Q: What chemical problem does this site on the bacterial phenylacetic acid degradation protein pose for a binder?

A: Its strands expose valine, leucine and aromatic side chains among polar ones, while the neighbouring loops carry arginines. A binder has to cover the greasy surface without burying polar or charged groups that have no partner. Every structure and binding outcome here comes from computation rather than experiment.

Q: The target sequence is: MSDATAPQSGSADAAAVVQHLMERDAFSQWMGVEVLEAAVGRSVLRMPVRADMVNGFGTLHGGVLFAFADSAFAFSTNAGGFLSVAVDCSISFPVAVRPGDVLTATAVEQSTTNRLAFCEVNVTNQDAVTVGYFRGTVYRTTRPHVVGQAIGAA

The starting design, an 89-residue minibinder, is: SVTYNFYIEVNGVYVYAQMTFYKSKDEDGNEITMIKLRAFDANGDSDEVEFTLDDLKEILEAVKKEGISALDLLKILVQAALVILAMRQ

The predicted pose of the binder on its target:
Amino acid sequence: MSDATAPQSGSADAAAVVQHLMERDAFSQWMGVEVLEAAVGRSVLRMPVRADMVNGFGTLHGGVLFAFADSAFAFSTNAGGFLSVAVDCSISFPVAVRPGDVLTATAVEQSTTNRLAFCEVNVTNQDAVTVGYFRGTVYRTTRPHVVGQAIGAA
Amino acid sequence: SVTYNFYIEVNGVYVYAQMTFYKSKDEDGNEITMIKLRAFDANGDSDEVEFTLDDLKEILEAVKKEGISALDLLKILVQAALVILAMRQ
């Protein structure tokens, strides 16, 4: 794949930050999350739905869908390199999801300040149908993430 | 500096907090007002969020757009300090 363009301004560091977070995110790893795009204020993730992710009705457990959207939310809001902490999150489930579906979470900061960001995550299936809609608020701190490129950092 | 001490209900729990206003300098040497909001857990451990008065003005405009009251904003900021504290433990 050619590297025709760098990500958005500041995004060269965004991929490194998101990689750092993903490497330490055992839950996202367990879900089989793949990062397709990482930029400041934006992320795109992919997750195939496994049979062990279902609720008692045979559809994707709402908690798993929430966690998937939450990962996209966290990556998008933290990709700028400063620790951003989630204060409040909510999700709606407009369409049922079944094993074998392949989900894409697209997280975008819709409204942001130096300290608060309001992010939306649209989760779509393989047919581009919205199956989840997530909204979250983060507080953006001045505490930088310690990315593995720093000397002596974890 | 001036510190205000108060209790605030956050998610059904009363939280002790301190808000401190003090003068500082920005990167260009201009005088600015800083705000430090420190929240305490039940064990007396604490952490804080810190921002400028200009940050607060920007936040207030943003939360107004989202239909969030000034009291709700204060709860958000207190909760953010508690989340930061929890991440250290």

What does V49W/D55N do to it?

A: Binder Val49, on strand 4, rests on target Tyr139, and binder Asp55, on helix 1, hydrogen-bonds to target Asn114 and forms a salt bridge with Arg115. This variant is predicted to bind worse than the start, which remains the running best. It has no reliable bound structure, so either the added bulk or the lost charge could be responsible.

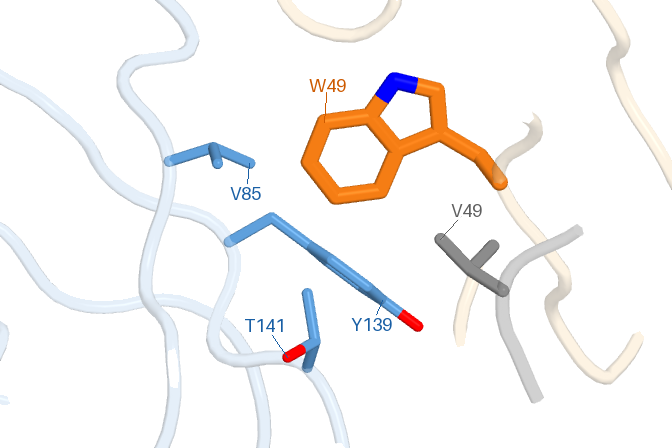
V49W is shown near target Val85, Tyr139 and Thr141, with the old side chain gray, the new one orange and target residues blue. Only one of the repeated predictions is pictured each time, with dashes for its possible hydrogen bonds; the description keeps to bonds found in a majority of the models.

Q: How about V63L/E66I?

A: Both sit on helix 1, where Val63 only grazes target Leu116 and Phe118, and Glu66 lies against that same phenylalanine. The pair is predicted to weaken binding. The new contacts are uncertain, but extra hydrocarbon near a hydrophobic patch apparently does not guarantee a fit.

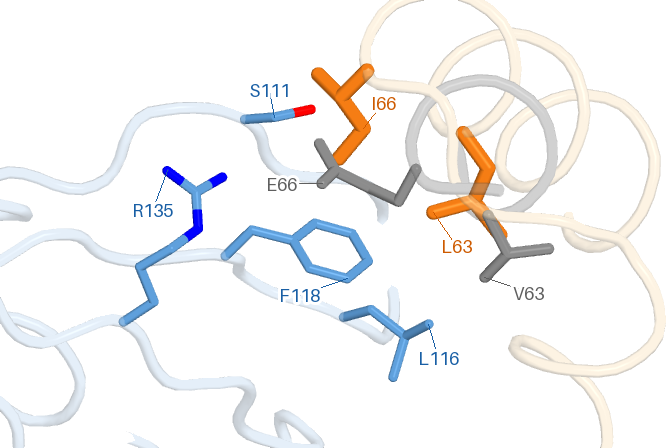
V63L/E66I is shown with target Ser111, Leu116, Phe118 and Arg135.

Q: What happens with F51M/D55H/E66W?

A: Binder Phe51 and Asp55 both touch target Arg115, while Glu66 meets target Phe118. Binding is predicted to be worse than for the start, and the variant cannot be placed with confidence. Taking both an aromatic neighbour and a negative partner from the arginine may be costly, though no edit is isolated.

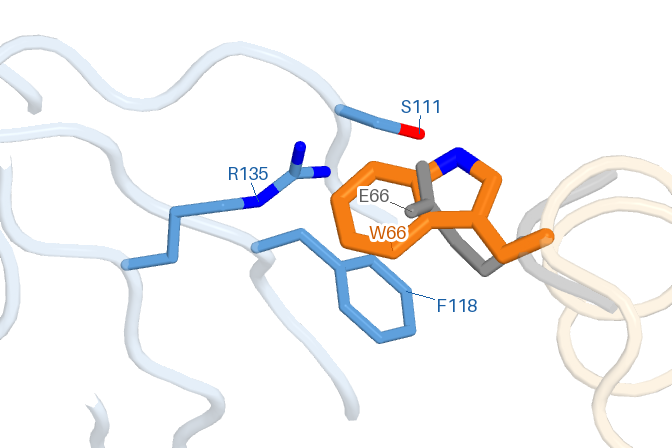
E66W is laid onto the earlier design's pose beside target Ser111, Phe118 and Arg135.

Q: And I84Y by itself?

A: Ile84, on binder helix 2, contacts target Val85 and Thr141. Tyrosine there is predicted to weaken binding. No dependable pose emerges, but a long, rigid ring may suit this spot less well than an aliphatic side chain.

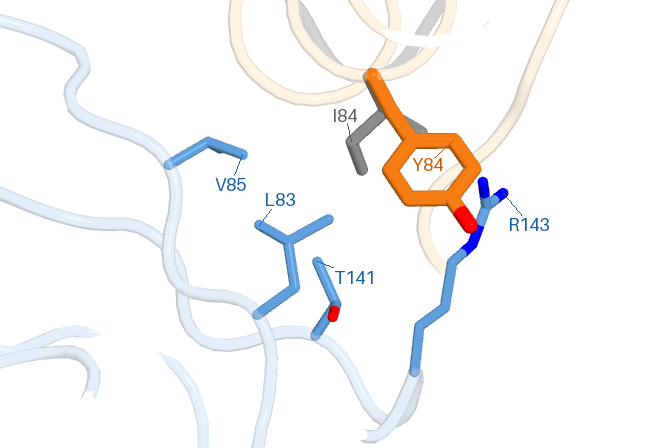
I84Y is laid onto the earlier design's pose among target Leu83, Val85, Thr141 and Arg143.

Q: What about E50L/A80Q?

A: Binder Glu50 makes a backbone hydrogen bond to target Tyr139, and Ala80, on helix 2, sits against the same tyrosine. The variant is predicted to bind worse, with its placement unresolved. Since leucine can also make a backbone bond, crowding by the glutamine seems the likelier cause.

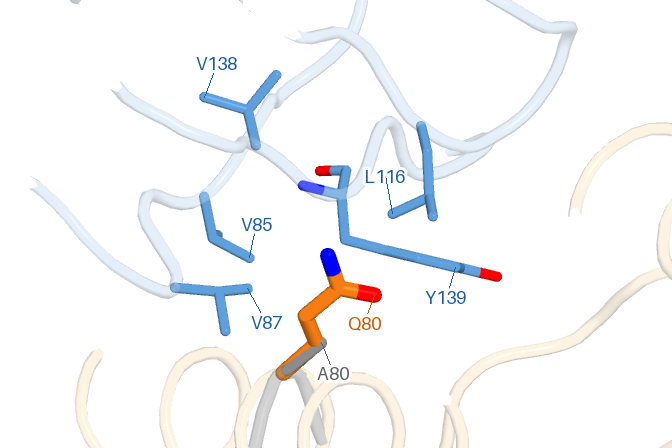
A80Q is laid onto the earlier design's pose near target Val85, Val87 and Tyr139.

Q: How does I76F fare?

A: Ile76, on helix 2, touches target Val87. Predicted binding is about the same, so the start is still the running best. Phe76 keeps that contact and reaches target Tyr139, and binder Ile84 now meets target Arg143. The added contacts bring no evident benefit.

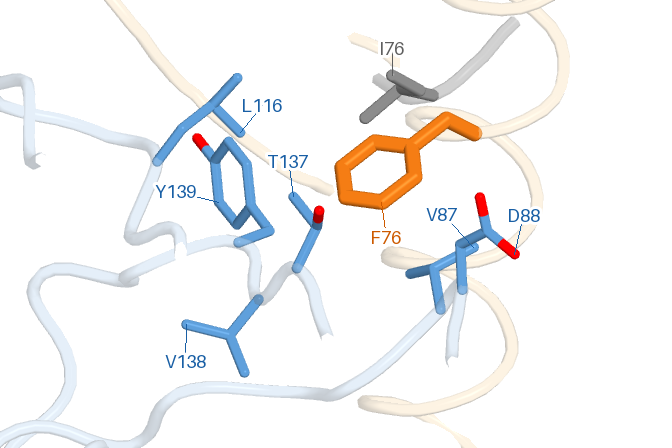
I76F is shown with target Val87, Asp88, Thr137 and Tyr139.

Q: What does I76Y/I84L do?

A: It replaces the isoleucines that touch target Val87 at one end of the helix's footprint and Val85 and Thr141 toward the other. The pair is predicted to strengthen binding greatly and becomes the running best. Binder Tyr76 contacts target Val87, Asp88 and Thr137, and binder Leu84 contacts target Leu83, Thr141 and Arg143, although binder Glu58 loses its hydrogen bond to the backbone of target Asn114. Tyrosine's hydroxyl may suit its polar neighbours, and leucine's shape may fit the loops, but the credit cannot be divided.

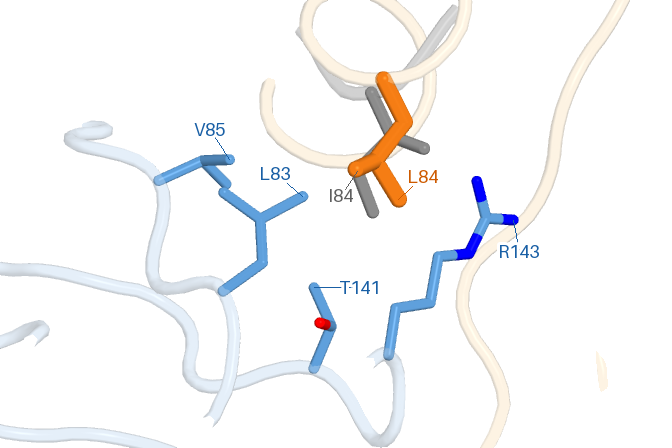
I84L is shown among target Leu83, Val85, Thr141 and Arg143.

Q: Building on that, what about E50L/D55E?

A: Binder Glu50 has the backbone bond to target Tyr139, and Asp55 the salt bridge with target Arg115. Predicted binding hardly changes, and neither edit is kept. Both interactions survive, and Glu55 also touches target Asn114. Presumably the backbone matters most at binder position 50, and the charge at 55.

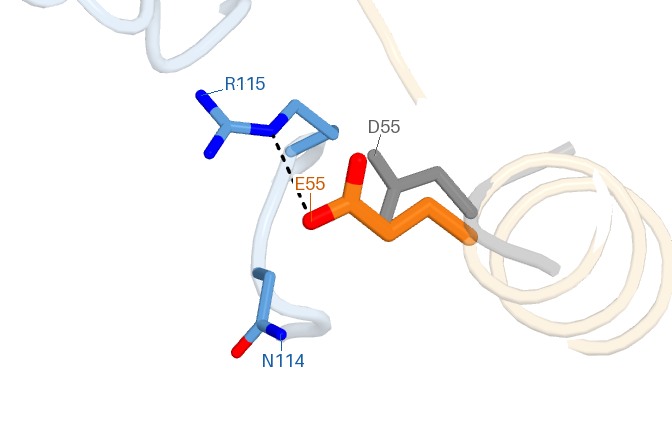
D55E is shown beside target Asn114 and Arg115.

Q: And E27K/E66R/Q79T?

A: Glu27, in a binder loop, has no lasting target contact. Glu66 rests on target Phe118, and Gln79, on helix 2, touches target Val87 and hydrogen-bonds to its backbone. This variant is predicted to bind better, and all three edits carry forward. Lys27 still has no steady partner, Arg66 stays on the phenylalanine, and Thr79 touches the valine without the hydrogen bond. Binder Ile59 also loses contact with target Arg115, so the contacts do not explain the gain.

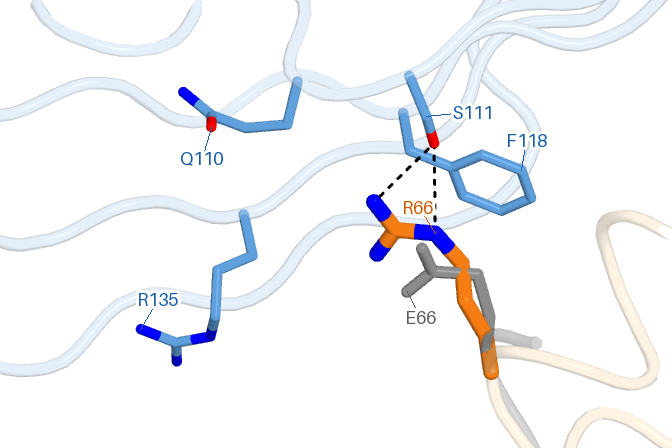
E66R is shown with target Gln110, Ser111, Phe118 and Arg135.

Q: What comes of V49Y/I59E/L84Y?

A: Val49 lies on target Tyr139, Ile59 of helix 1 on target Thr113 and Leu116, and Leu84 on target Leu83, Thr141 and Arg143. Together the edits are predicted to weaken binding sharply. Tyr49 keeps its partner, Glu59 meets target Arg115 and Leu116, and Tyr84 misses target Leu83. Binder Glu50 loses its backbone bond, Phe51 leaves target Arg115, and Tyr76 leaves target Thr137. Such scattered losses suggest that the binder shifts, perhaps to accommodate the rings.

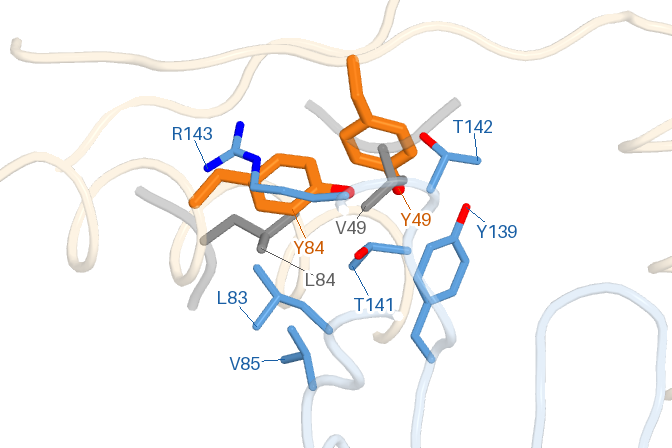
V49Y/L84Y is shown with target Leu83, Tyr139, Thr141 and Arg143.

Q: What about L84K alone?

A: Binder Leu84 spans target Leu83, Thr141 and Arg143. With lysine, the design is predicted to bind far worse. Lys84 packs only against the threonine and brings its positive charge near the arginine, and binder Glu48 loses its backbone bond to that arginine. Binder Ile59 also trades target Thr113 for Arg115. Charge repulsion and lost hydrophobic packing are the likely causes.

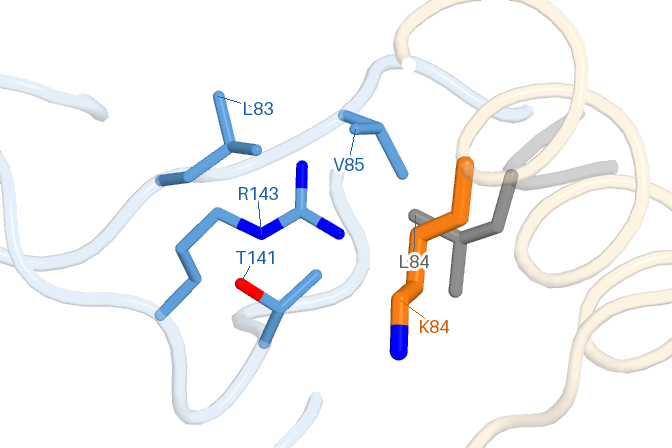
L84K is shown among target Leu83, Val85, Thr141 and Arg143.

Q: How does D47Q/Y76T/A80I compare?

A: Asp47, on strand 4, forms a salt bridge with target Arg143, Tyr76 covers target Val87, Asp88 and Thr137, and Ala80 abuts target Tyr139. Much weaker binding is predicted, with no trustworthy pose. The variant removes a charge, shrinks a large side chain and enlarges a small one, and any of these could contribute.

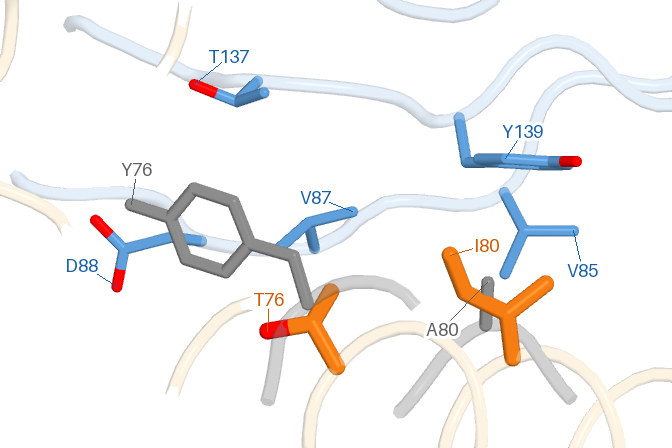
Y76T/A80I is shown with target Val85, Val87, Asp88, Thr137 and Tyr139.

Q: And L77Y/L84R?

A: Leu77, on helix 2, leans on target Tyr139, and Leu84 on the target loops around Arg143. This variant is predicted to bind far worse than the running best. Its contacts cannot be assigned, but arginine may meet the same repulsion as lysine, and Tyr77 may add crowding.

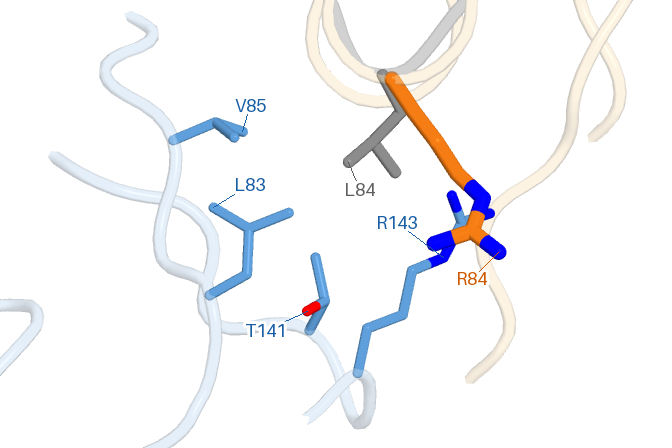
L84R is laid onto the earlier design's pose near target Leu83, Thr141 and Arg143.

Q: What does A80F do on its own?

A: The methyl group of binder Ala80 sits against target Tyr139. Phenylalanine is predicted to weaken binding greatly. No bound arrangement is convincing, but the helix probably lies too close to the target to admit a ring, which also fits the variants carrying glutamine or isoleucine here.

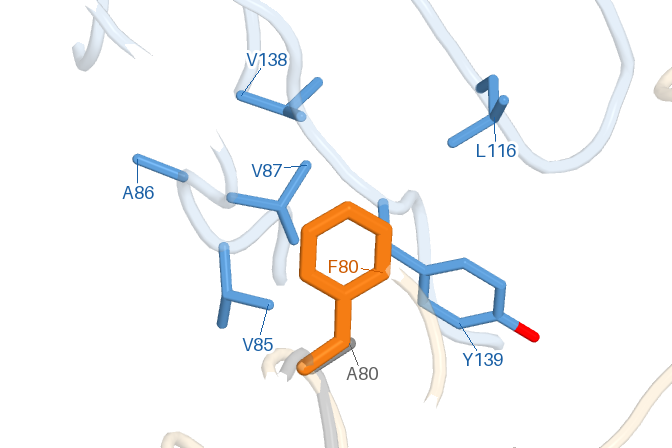
A80F is laid onto the earlier design's pose beside target Val85, Val87 and Tyr139.

Q: What about E58D/I59V?

A: In the running best, Glu58 touches target Thr113 and again bonds to the backbone of Asn114, while binder Ile59 touches target Thr113 and Leu116. Predicted binding stays roughly level, and the edits are dropped. Asp58 keeps only the threonine contact, and Val59 meets target Arg115 and Leu116. This stretch of helix 1 seems to tolerate shorter side chains of similar chemistry.

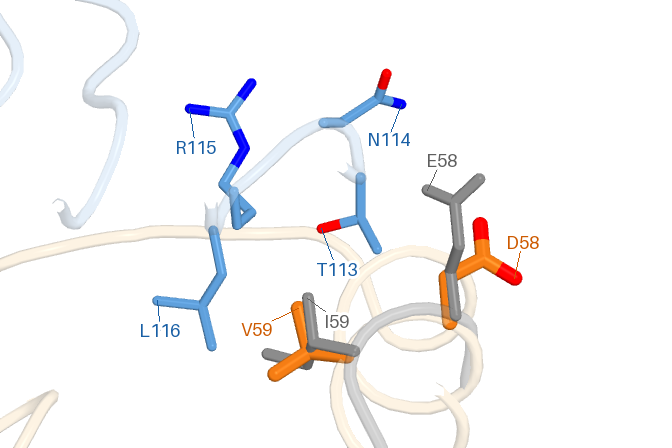
E58D/I59V is shown with target Thr113, Asn114, Arg115 and Leu116.

Q: How does D47E/E48Y/V49W fare?

A: Along binder strand 4, Asp47 pairs with target Arg143, Glu48 makes a backbone bond to it, and Val49 touches target Tyr139. The variant is predicted to bind much worse, and its position on the target is unclear. Trp49 has now appeared in two unfavourable variants, which hints at crowding, though always alongside other edits.

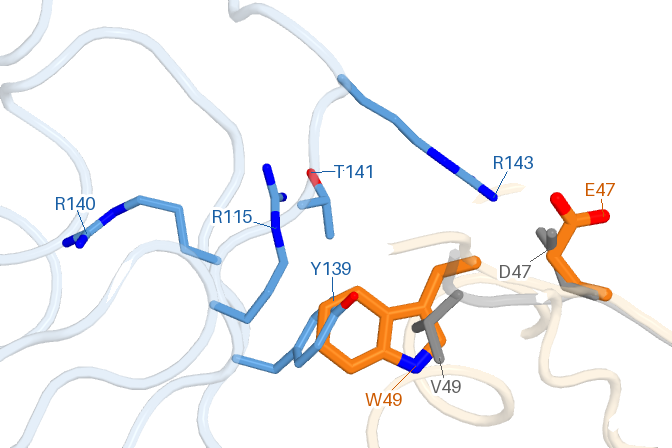
D47E/V49W is laid onto the earlier design's pose near target Tyr139, Thr141 and Arg143.

Q: And I59M?

A: Binder Ile59 contacts target Thr113 and Leu116. Methionine is predicted to strengthen binding, giving a new running best. Met59 lies against target Arg115 and Leu116, while binder Ile68 loses contact with target Phe118. Valine and glutamate reach the same partners, so the advantage may lie in the fit of a long, flexible, uncharged chain.

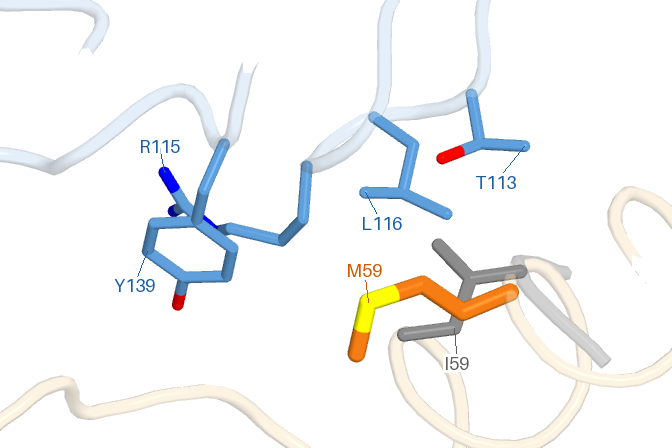
I59M is shown with target Thr113, Arg115, Leu116 and Tyr139.

Q: What happens with F51V/E58R/A80I?

A: Phe51 now touches target Arg115 and Tyr139, Glu58 target Thr113, and Ala80 target Tyr139. These edits are predicted to weaken binding severely, leaving no credible pose. Bulk at binder position 80 is again a suspect, though the lost ring or a new positive charge near target Arg115 could also matter.

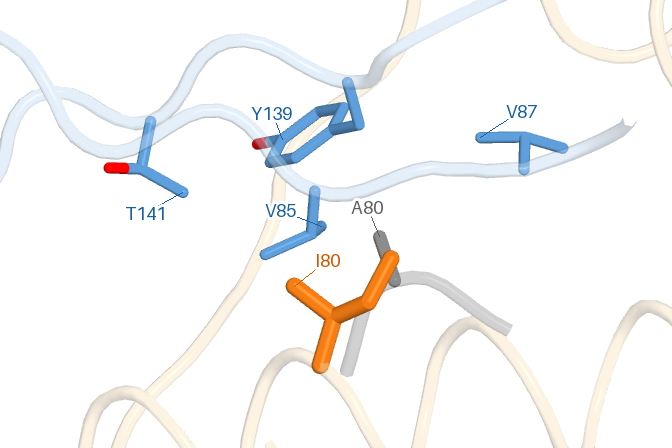
A80I is shown with target Val85, Val87, Tyr139 and Thr141.

Q: Which design ranks best overall?

A: The one carrying E27K/I59M/E66R/I76Y/Q79T/I84L, which is predicted to bind far better than the start. Its interface is modelled with confidence and includes a hydrogen bond from binder Arg66 to target Ser111.

Its sequence is: SVTYNFYIEVNGVYVYAQMTFYKSKDKDGNEITMIKLRAFDANGDSDEVEFTLDDLKEMLEAVKKRGISALDLLKYLVTAALVLLAMRQ

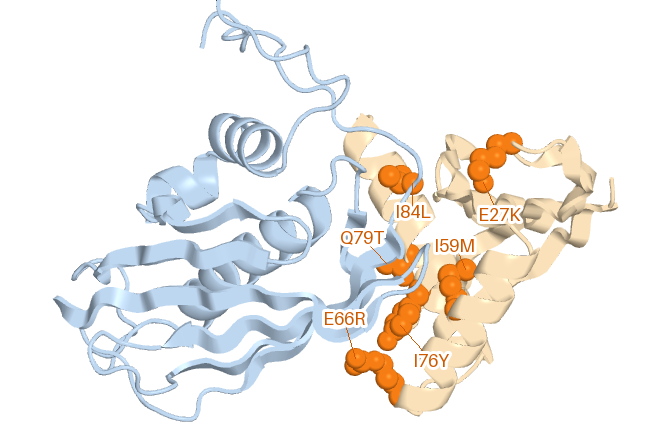
The whole final complex is shown with the target pale blue, the binder pale orange and side chains that differ from the start as orange spheres.

Q: So what does this target want from a binder?

A: The predictions favor acidic side chains at binder positions 47 and 55, facing target Arg143 and Arg115, and a strand whose residues 48 and 50 make backbone bonds to target Arg143 and Tyr139. Binder Val49, Phe51, Leu77 and a small Ala80 surround that tyrosine, while binder Val83 and Met87 cover target Val85 and Leu83. The predictions also favor methionine at binder position 59, and tyrosine at 76 together with leucine at 84. Binder Lys27, Arg66 and Thr79 are supported only as a group.

They most clearly disfavor bulk at binder position 80 and a positive charge or tyrosine at 84. Less certainly, because other edits come along, they argue against large rings at 49 and against neutralizing the acids at 47 and 55.